Reading a binding interface one substitution at a time: a nanobody against a heavy-metal-associated domain

The target is a heavy-metal-associated domain-containing protein from Bacteroidota.

Target sequence: METQTVEVFKTNVKQKRQAKRLLNILSQQFPLCRINFDLEDCDKILRVEGNNIRHEKITALVTGHGYRCDILE

Starting nanobody, numbered sequentially along the chain: QVQLVESGGGLVQAGGSLRLSCAASGSLREVFTMGWYRQAPGKERELVAAITIDGSTNYADSVKGRFTISRDNAKNTVYLQMNSLKPEDTAVYYCNFKDYIVSPHSIRAEDYWGKGTPVTVSS

Predicted starting complex, target first:
């Protein structure tokens, strides 16, 4: 049975160009997820919606590219 | 409304070649990344190859040296040349186009998927 979840992360991604690059990387790794950045928010929000998302995979990818990425409560 | 249509799949003997094509039927703004994914029965959909608008490519390790991705931006079409095919390449191949919706405050990915074209490689 599929379980739809939403994972939300605080990041330090400030520029649209940086966000677009990360979206490309994340979308290739999680091809069935809906992914967006909200850069107006002071927390520079990364939102990932999909089936059975494991937040540790997302944080590992984002931090591996040089950005902070922490799950929001 | 945008619809992606794959073609070129089918049955081929091991060692053979196939060329997949995928074209968009509607109007798309800027397609940043075009790609091919595949899914065998009982397995997750996996990346085969992707190509960005600037020509940069990303291939799965299992297909490097055998498969070549290319794109025609004027036709919104992506191609996958598959050479030296193996039985383990048997899968349904899905075309994927990624557009990015940029607003003053956010960026989101928007994906378009084809319905898939079966590829069967017999030994």
């Amino acid at each position: 049975m599929e379980t739809q979840t939403v994972e939300v992360f605080k990041t330090n991604v400030k520029q649209k160009r940086q966000a677009k690059r990360l979206l490309n990387i994340l979308s290739q790794q999680f091809p069935l997820c809906r992914i967006n950045f909200d850069l107006e928010d002071c927390d520079k929000i990364l939102r990932v919606e999909g089936n059975n998302i494991r937040h540790e995979k997302i944080t590992a990818l984002v931090t591996g590219h040089g950005y902070r990425c922490d799950i929001l409560e | 409304q945008v619809q992606l249509v794959e073609s070129g799949g089918g049955l081929v003997q091991a060692g053979g070649s196939l060329r997949l094509s995928c074209a968009a039927s509607g109007s798309l703004r800027e397609v940043f990344t075009m790609g091919w994914y595949r899914q065998a029965p009982g397995k997750e959909r996996e990346l085969v190859a992707a190509i960005t608008i600037d020509g940069s490519t990303n291939y799965a390790d299992s297909v490097k040296g055998r498969f070549t991705i290319s794109r025609d931006n004027a036709k919104n079409t992506v191609y996958l040349q598959m050479n030296s095919l193996k039985p383990e390449d048997t899968a349904v191949y899905y075309c994927n186009f990624k557009d990015y919706i940029v607003s003053p405050h956010s960026i989101r990915a928007e994906d378009y998927w084809g319905k898939g074209t079966p590829v069967t490689v017999s030994s």

Every structure and every binding effect described here is computed, not measured, and would need experiments to confirm it.

The first design carries one substitution, Y100F, in CDR3. In the parent, which here is the starting nanobody, Tyr100 packs against Lys20, Leu23 and Asn24 on a helix of the target. It also hydrogen-bonds to Asn24, both to its side chain and to its backbone. Phe keeps the ring but cannot make those hydrogen bonds. The predicted effect is positive, and this design becomes the parent. Phe100 still packs on Lys20 and Leu23, while the binder's Glu30 gains a salt bridge to the target's Lys20. A likely reason is that a purely nonpolar ring suits the place beside Leu23 better than one carrying a hydroxyl.

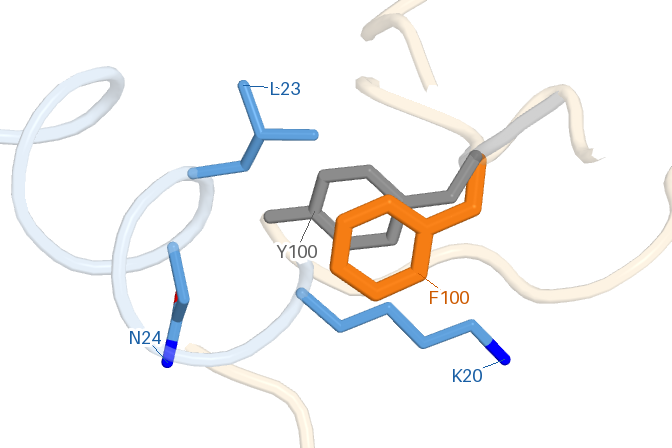
Close-up of Y100F with the target's Lys20, Leu23 and Asn24; the old side chain is gray, the new one orange and the target's residues blue. These views use one predicted model apiece and draw its polar contacts as dashes; the description keeps to bonds found in a majority of the models.

Next comes I107L, also in CDR3. Ile107 packs on the target's Lys16, Lys20 and Leu23, and its backbone pairs with that of Phe37 on a target strand. Leu has the same size and the same nonpolar character, but branches at a different point. The design ranks lower than its parent in the predictions, so Ile107 stays. Leu107 keeps every one of those contacts and adds Ala19, so the contacts do not explain the drop. The difference in side-chain shape is the obvious suspect, but only a suspect.

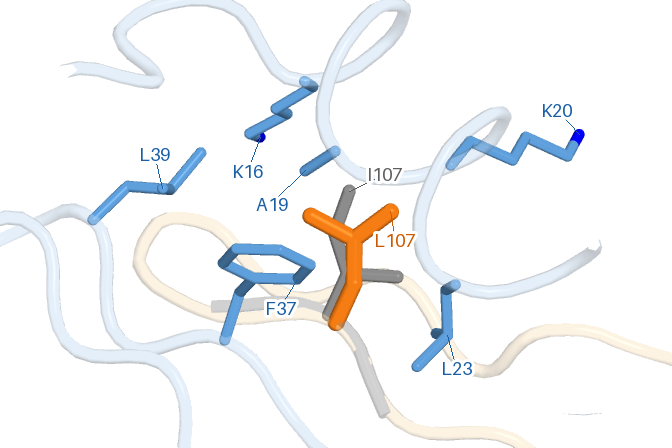
Close-up of I107L with the target's Lys16, Ala19, Lys20, Leu23, Phe37 and Leu39.

The third design combines F32W in CDR1 with S106G and A109P in CDR3. Phe32 packs on the target's Asn24 and Ser27. Ser106 makes only passing contact with Phe37, Asp38 and Leu39, and Ala109 pairs backbone to backbone with Ile35. The predicted effect is negative, and the parent is unchanged. Trp32 now lies against Arg21 and Asn24, Gly106 grazes Phe37 and Asp38, and Pro109 packs on Leu23 but no longer pairs with Ile35. Elsewhere, Phe100 picks up Asn24, but the Glu30 salt bridge to Lys20 goes, as do the backbone hydrogen bonds from Ser103 and Pro104 to Lys16. Proline has no backbone N-H to offer, which probably contributes, though the three substitutions cannot be separated.

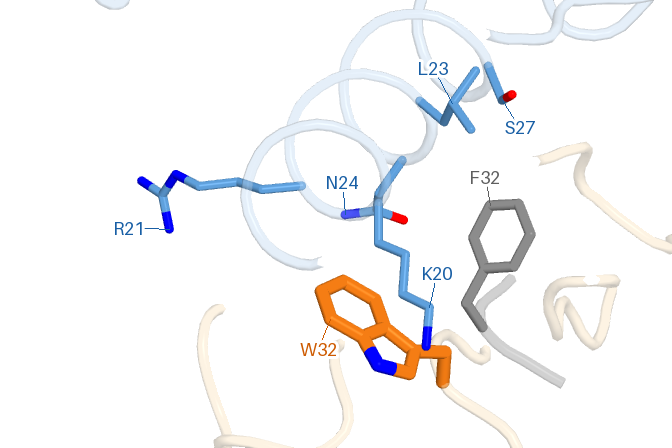
Close-up of F32W with the target's Lys20, Arg21, Leu23, Asn24 and Ser27.

Now F100Y and R108L are made together. The first restores the tyrosine of the starting nanobody where Phe100 packs on the target's Lys20 and Leu23. The second replaces Arg108, which packs on Asn36, with a nonpolar residue. The design ranks lower in the predictions and is not carried forward. Neither new side chain is placed reliably, so there are no new contacts to interpret. F100Y alone would simply recreate the starting nanobody, already predicted to be weaker than this parent, so that half is expected to cost something. What R108L adds remains unknown.

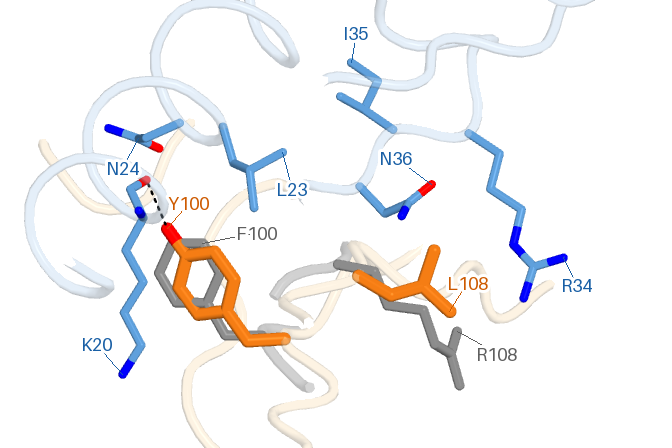
Close-up of F100Y and R108L with the target's Lys20, Leu23, Asn24, Arg34, Ile35 and Asn36.

Three neighbors in CDR3 change in the next design: S106F, I107T and R108Q. Ser106 skims Phe37, Asp38 and Leu39 of the target; Ile107 packs on Lys16, Lys20 and Leu23 and pairs with the backbone of Phe37; Arg108 lies against Asn36. Again the predicted effect is negative, and the parent stands. The prediction gives no dependable position for any of the three new residues. Thr is smaller and more polar than Ile, a poor exchange next to Leu23, and this may be part of the loss. The other two substitutions could share the blame.

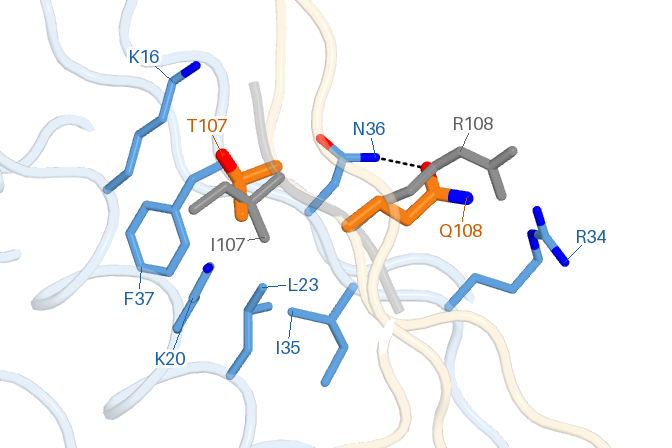
Close-up of I107T and R108Q with the target's Lys16, Lys20, Leu23, Arg34, Ile35, Asn36 and Phe37.

V102G is a single substitution in CDR3. Val102 packs on the target's Lys16, a helix residue whose long side chain has a nonpolar stretch. Gly has no side chain to offer in return. Predicted binding is worse, and Val102 is kept. The position of Gly102 is not resolved with confidence, but whatever its backbone does, the side-chain packing on Lys16 cannot survive. Losing that small nonpolar contact is the simplest explanation, and here no second substitution confuses the reading.

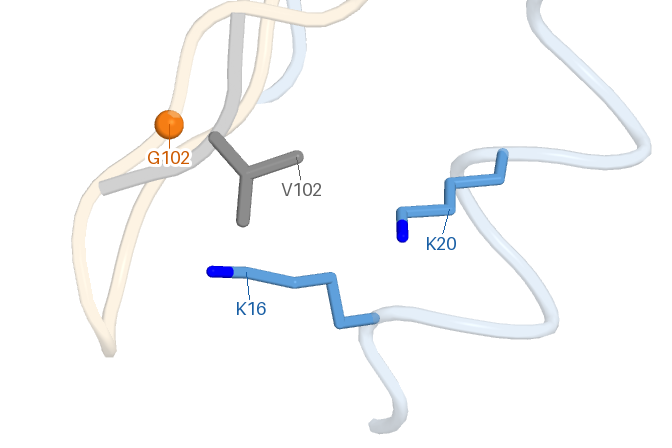
Close-up of V102G with the target's Lys16 and Lys20.

The next design puts glycine at two places, F32G in CDR1 and A109G in CDR3. Phe32 packs on the target's Asn24 and Ser27, and Ala109 pairs with the backbone of Ile35. This design ranks far lower than the parent in the predictions, which therefore stays in place. Neither glycine can be placed with any certainty. Removing the whole aromatic ring at position 32 probably matters, since nothing is left there to cover Asn24 and Ser27, but this design alone cannot divide the loss between the two positions.

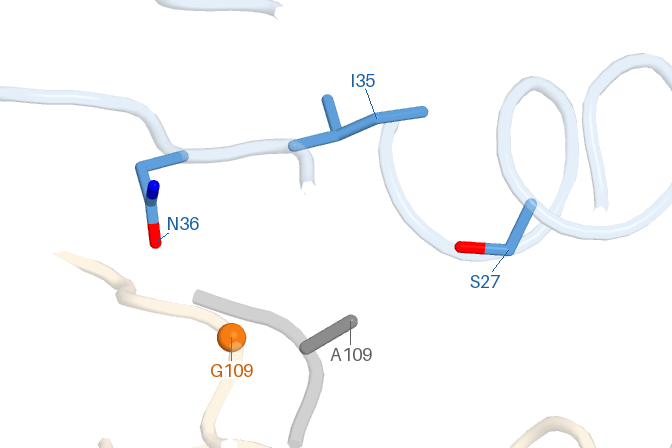
Close-up of A109G with the target's Ser27, Ile35 and Asn36.

A109G returns, this time with D111Q, also in CDR3. Ala109 still pairs with the target's Ile35, while Asp111 has only a fleeting contact with Pro31, in a loop. The predicted effect is negative, but not as severe as in the previous design, and nothing is carried forward. Once more the new residues lack a trustworthy position. Glycine makes a backbone more flexible, which could weaken the pairing with Ile35, though D111Q may contribute too. Set beside the previous design, the milder loss is consistent with Phe32 being the more costly residue to remove.

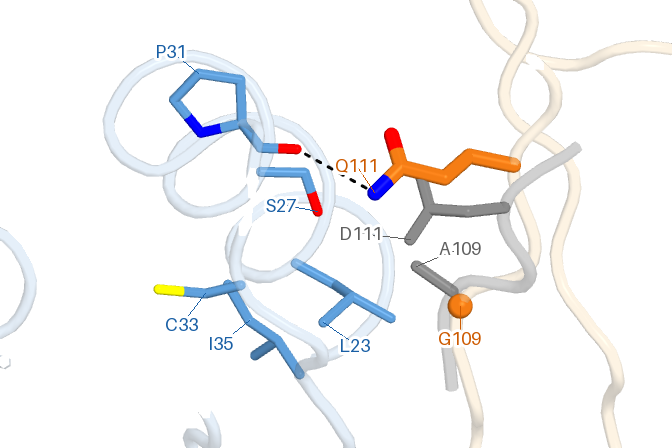
Close-up of A109G and D111Q with the target's Leu23, Ser27, Pro31, Cys33 and Ile35.

In the following design H105L joins A109T, both in CDR3. His105 pairs through its backbone with the target's Leu39 and Glu40 and packs on Glu40; Ala109 pairs with Ile35. Thr is larger than Ala but carries a hydroxyl. The design ranks lower in the predictions, and the parent remains. Yet Leu105 keeps all the contacts of His105, and Thr109 keeps its pairing and adds packing on Leu23. The contacts do not account for the result, a useful warning that a longer contact list does not guarantee a better predicted binder.

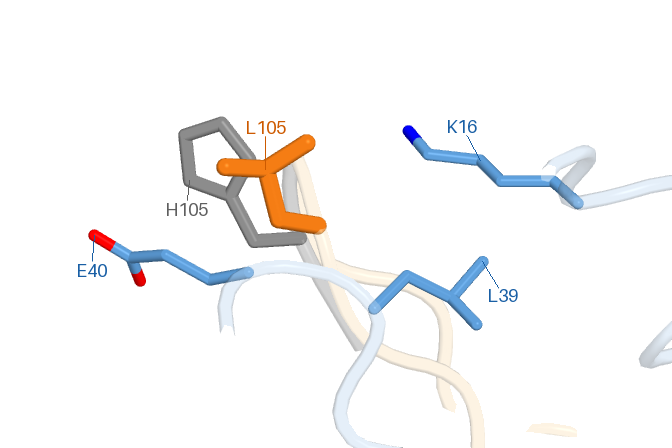
Close-up of H105L with the target's Lys16, Leu39 and Glu40.

T33E in CDR1 comes with I107V and R108E in CDR3. Thr33 lightly brushes the target's Asn24. Ile107 packs on Lys16, Lys20 and Leu23 and pairs with Phe37, and Arg108 packs on Asn36. The last substitution reverses a charge. This time the predicted effect is positive, and the design becomes the parent. Glu33 lightly touches Gln28; Val107 keeps the pairing and packs on Lys16, Ala19 and Leu23; Glu108 stays against Asn36. Two acids now face a target surface that includes Lys20 and Arg34, so better charge matching is a plausible reason, but no single substitution can claim the gain.

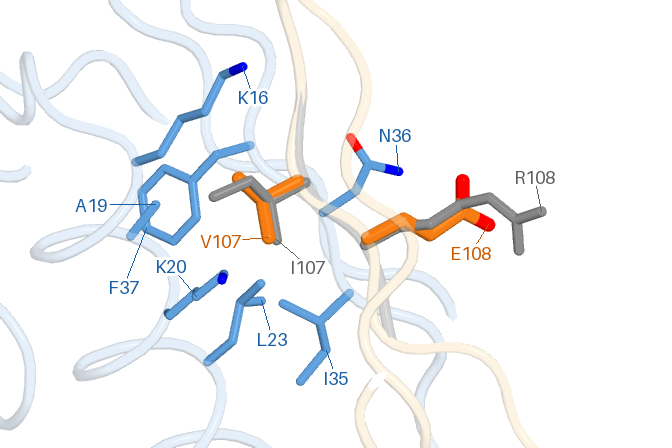
Close-up of I107V and R108E with the target's Lys16, Ala19, Lys20, Leu23, Ile35, Asn36 and Phe37.

Position 109 changes again in the next design, A109V with D111N. Ala109 pairs with the backbone of the target's Ile35, and Asp111 barely meets Cys33. Val is a larger nonpolar residue, and Asn is close to Asp in size but uncharged. The design ranks higher than its parent in the predictions and replaces it. Val109 keeps the pairing and packs on Leu23, while Asn111 makes slight contact with Pro31 and Cys33. Nonpolar packing against Leu23 probably helps. Thr109 made that contact too, in a design that ranked lower, but Thr is more polar and came with H105L.

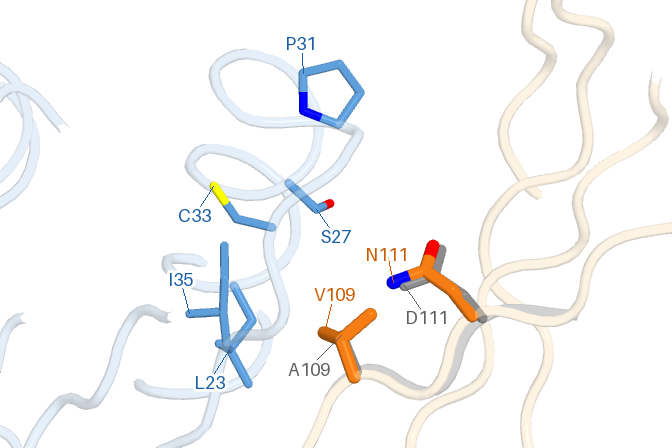
Close-up of A109V and D111N with the target's Leu23, Ser27, Pro31, Cys33 and Ile35.

F100R, P104T and E108S, all in CDR3, arrive together. Phe100 packs on the target's Lys20 and Leu23, Pro104 hydrogen-bonds to Lys16 through its backbone, and Glu108 forms a salt bridge with Arg34 while packing on Asn36. The predicted effect is negative, so the parent holds. Arg100 lies near Lys20, packs on it and hydrogen-bonds to Asn24, but loses Leu23. Thr104 keeps its backbone bond, and Ser108 keeps only Asn36. Val107 gains Lys20 and Asn111 gains hydrogen bonds to the backbones of Pro31 and Cys33, while Glu30 loses its salt bridge to Lys20. Charge offers one likely reason: a positive residue arrives beside Lys20 as a negative one leaves Arg34.

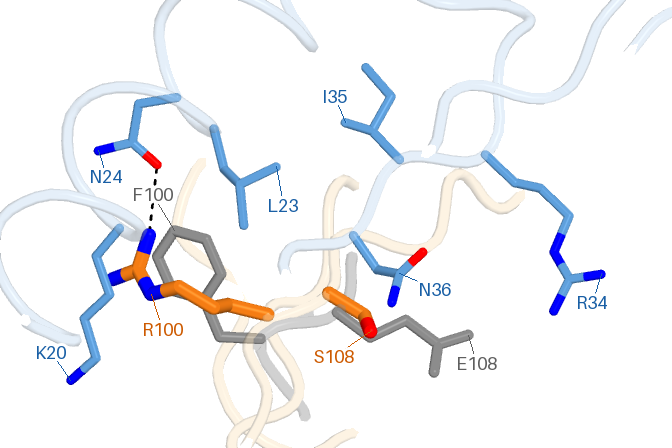
Close-up of F100R and E108S with the target's Lys20, Leu23, Asn24, Arg34, Ile35 and Asn36.

S106A and V107W follow, side by side in CDR3. Ser106 hardly reaches the target's Phe37 and Asp38. Val107 packs on Lys16, Ala19 and Leu23 and pairs with Phe37. Trp is far larger than Val. In the predictions the design ranks far lower, and it is set aside. Ala106 touches the target just as Ser106 did. Trp107 keeps the pairing and packs on Lys16 and Lys20, but loses Ala19 and Leu23, and Val102, Ser103 and Pro104 all lose their contacts with Lys16. Trp is probably too bulky for this place, though S106A was changed at the same time.

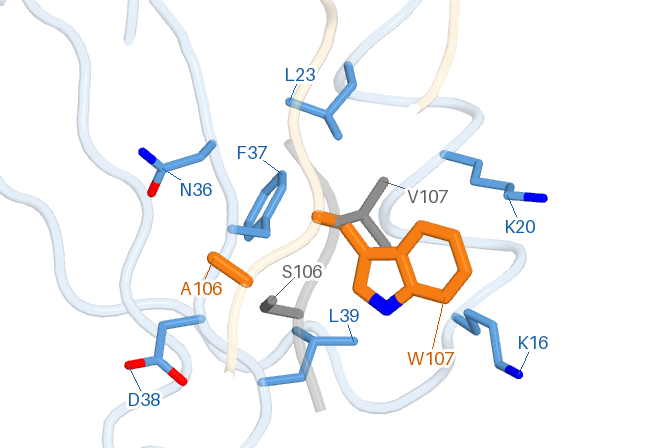
Close-up of S106A and V107W with the target's Lys16, Lys20, Leu23, Asn36, Phe37, Asp38 and Leu39.

The next design pairs F32R in CDR1 with S106E in CDR3. Phe32 packs on the target's Asn24, and Ser106 just touches Phe37 and Asp38. Both substitutions bring in a charge. The predicted effect is strongly negative, and the parent is kept. Glu106 actually gains contacts, a hydrogen bond to Asn36 and packing on it; Lys98 also picks up Gln28, and Phe100 picks up Asn24. Arg32, however, loses the packing on Asn24 and sits close to Lys20, another positive charge. That repulsion is a reasonable suspect, although S106E is not cleared.

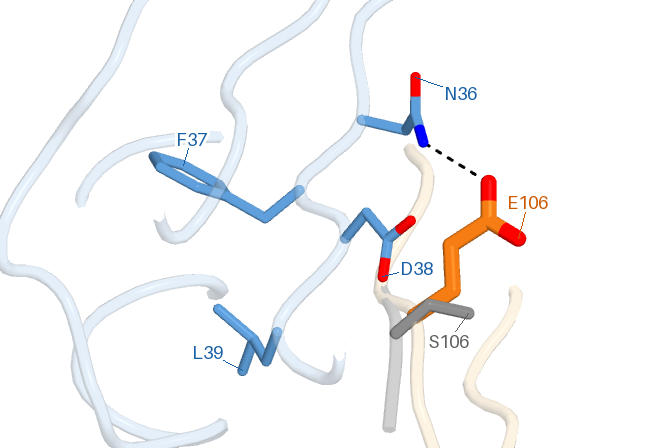
Close-up of S106E with the target's Asn36, Phe37, Asp38 and Leu39.

T52E in CDR2 is combined with S106T in CDR3. Thr52 has no steady contact with the target, and Ser106 has only its faint touch on Phe37 and Asp38. Glu is longer than Thr and charged; Thr is slightly larger than Ser and keeps the hydroxyl. The design ranks higher in the predictions and becomes the parent. Glu52 now hydrogen-bonds to the target's Asn24, while Thr106 touches the same two residues as before. The new hydrogen bond is the visible change and may explain the gain, but the two substitutions were not tested apart.

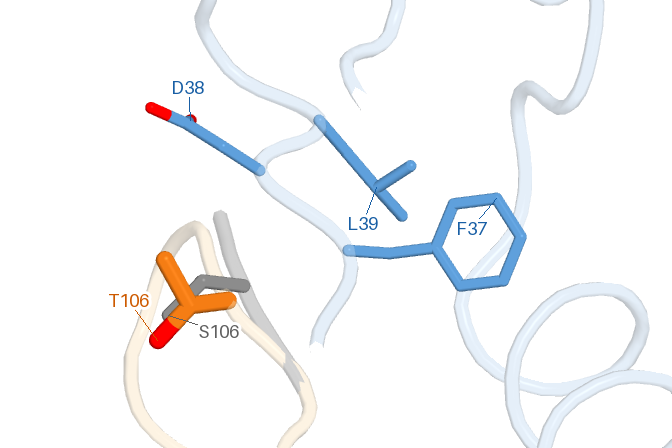
Close-up of S106T with the target's Phe37, Asp38 and Leu39.

E52S, T106F and V107E are then made together. Glu52 hydrogen-bonds to the target's Asn24, Thr106 grazes Phe37 and Asp38, and Val107 packs on Lys16, Ala19 and Leu23 while pairing with Phe37. Predicted binding falls far below that of the parent, which stays. Ser52 has no steady contact. Phe106 packs on Asn36 and Asp38, and Glu107 keeps its pairing, Lys16 and Ala19, but not Leu23. Val102, Ser103 and Pro104 lose Lys16. A charged side chain is a poor match for nonpolar Leu23, which probably hurts, though all three substitutions may contribute.

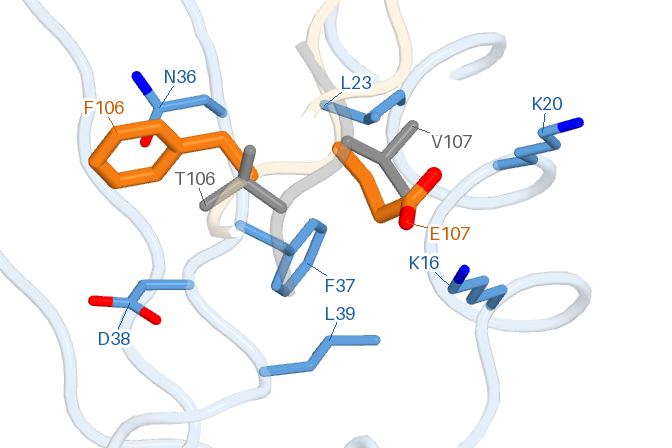
Close-up of T106F and V107E with the target's Lys16, Lys20, Leu23, Asn36, Phe37, Asp38 and Leu39.

F32M stands alone, in CDR1. Phe32 packs on the target's Asn24. Met is also nonpolar and of fair size, but it is flexible and has no ring. The design ranks far lower in the predictions, and Phe32 remains. Met32 barely reaches Lys20. Phe100 gains Asn24 and Val107 gains Lys20, but the salt bridges from Glu30 to Lys20 and from Glu108 to Arg34 both disappear, along with the packing of Val109 on Leu23. The likely lesson is that a nonpolar side chain is not enough here, and that the aromatic ring itself matters.

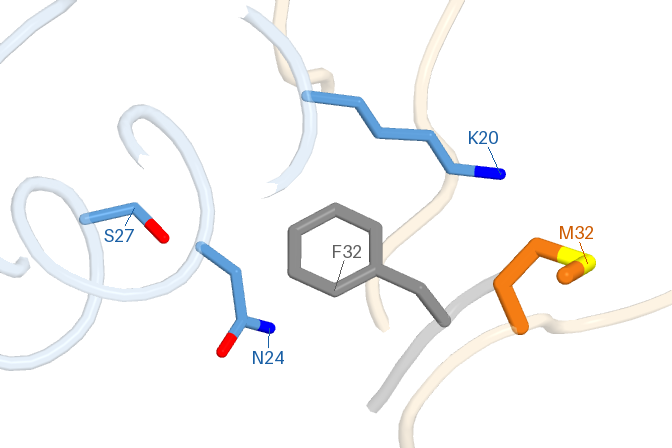
Close-up of F32M with the target's Lys20, Asn24 and Ser27.

The overall best is therefore the parent left standing, the design that brought in T52E and S106T. It differs from the starting nanobody by T33E, T52E, Y100F, S106T, I107V, R108E, A109V and D111N, and is predicted to bind far better.

Final design: QVQLVESGGGLVQAGGSLRLSCAASGSLREVFEMGWYRQAPGKERELVAAIEIDGSTNYADSVKGRFTISRDNAKNTVYLQMNSLKPEDTAVYYCNFKDFIVSPHTVEVENYWGKGTPVTVSS

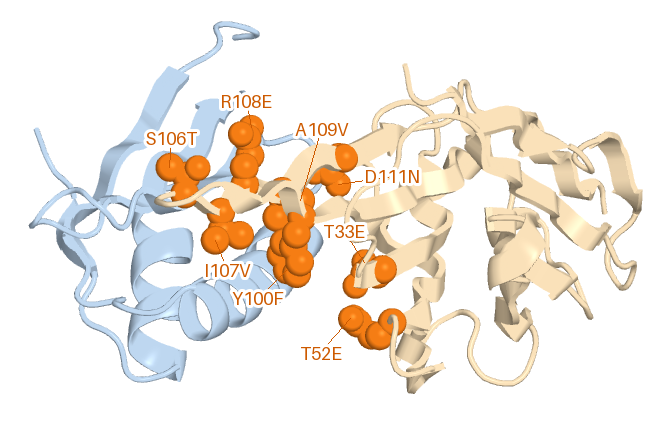
The whole final complex, with the target in pale blue, the binder in pale orange and the side chains that differ from the start as orange spheres.

What does this target want from a binder? The predictions favor a nonpolar center around the helix residue Leu23, with acids placed around it. Position 32 should stay Phe: Met alone is costly, and the designs with Trp, Gly or Arg there all rank lower. Position 100 favors Phe over Tyr, and Arg fares poorly in company. Position 107 favors a compact residue branched close to the backbone, Ile or Val; Leu alone is worse, and designs with Thr, Trp or Glu also lose. Position 109 favors Val, which packs on Leu23 while its backbone pairs with Ile35; designs with Gly, Pro or Thr fall short. Val102 should stay, to cover Lys16.

Around this center, Glu30 and Glu108 can meet Lys20 and Arg34, and Glu33 and Glu52 can hydrogen-bond to Gln28 and Asn24. The case for acids at 33, 52 and 108 rests on combined substitutions, so it is suggestive rather than settled. So is the case for Thr106 and Asn111, whose contacts are slight. The things to avoid are positive charge near Lys20, polar or oversized side chains facing Leu23, and glycine or proline at 109, where the backbone pairs with the target's strand.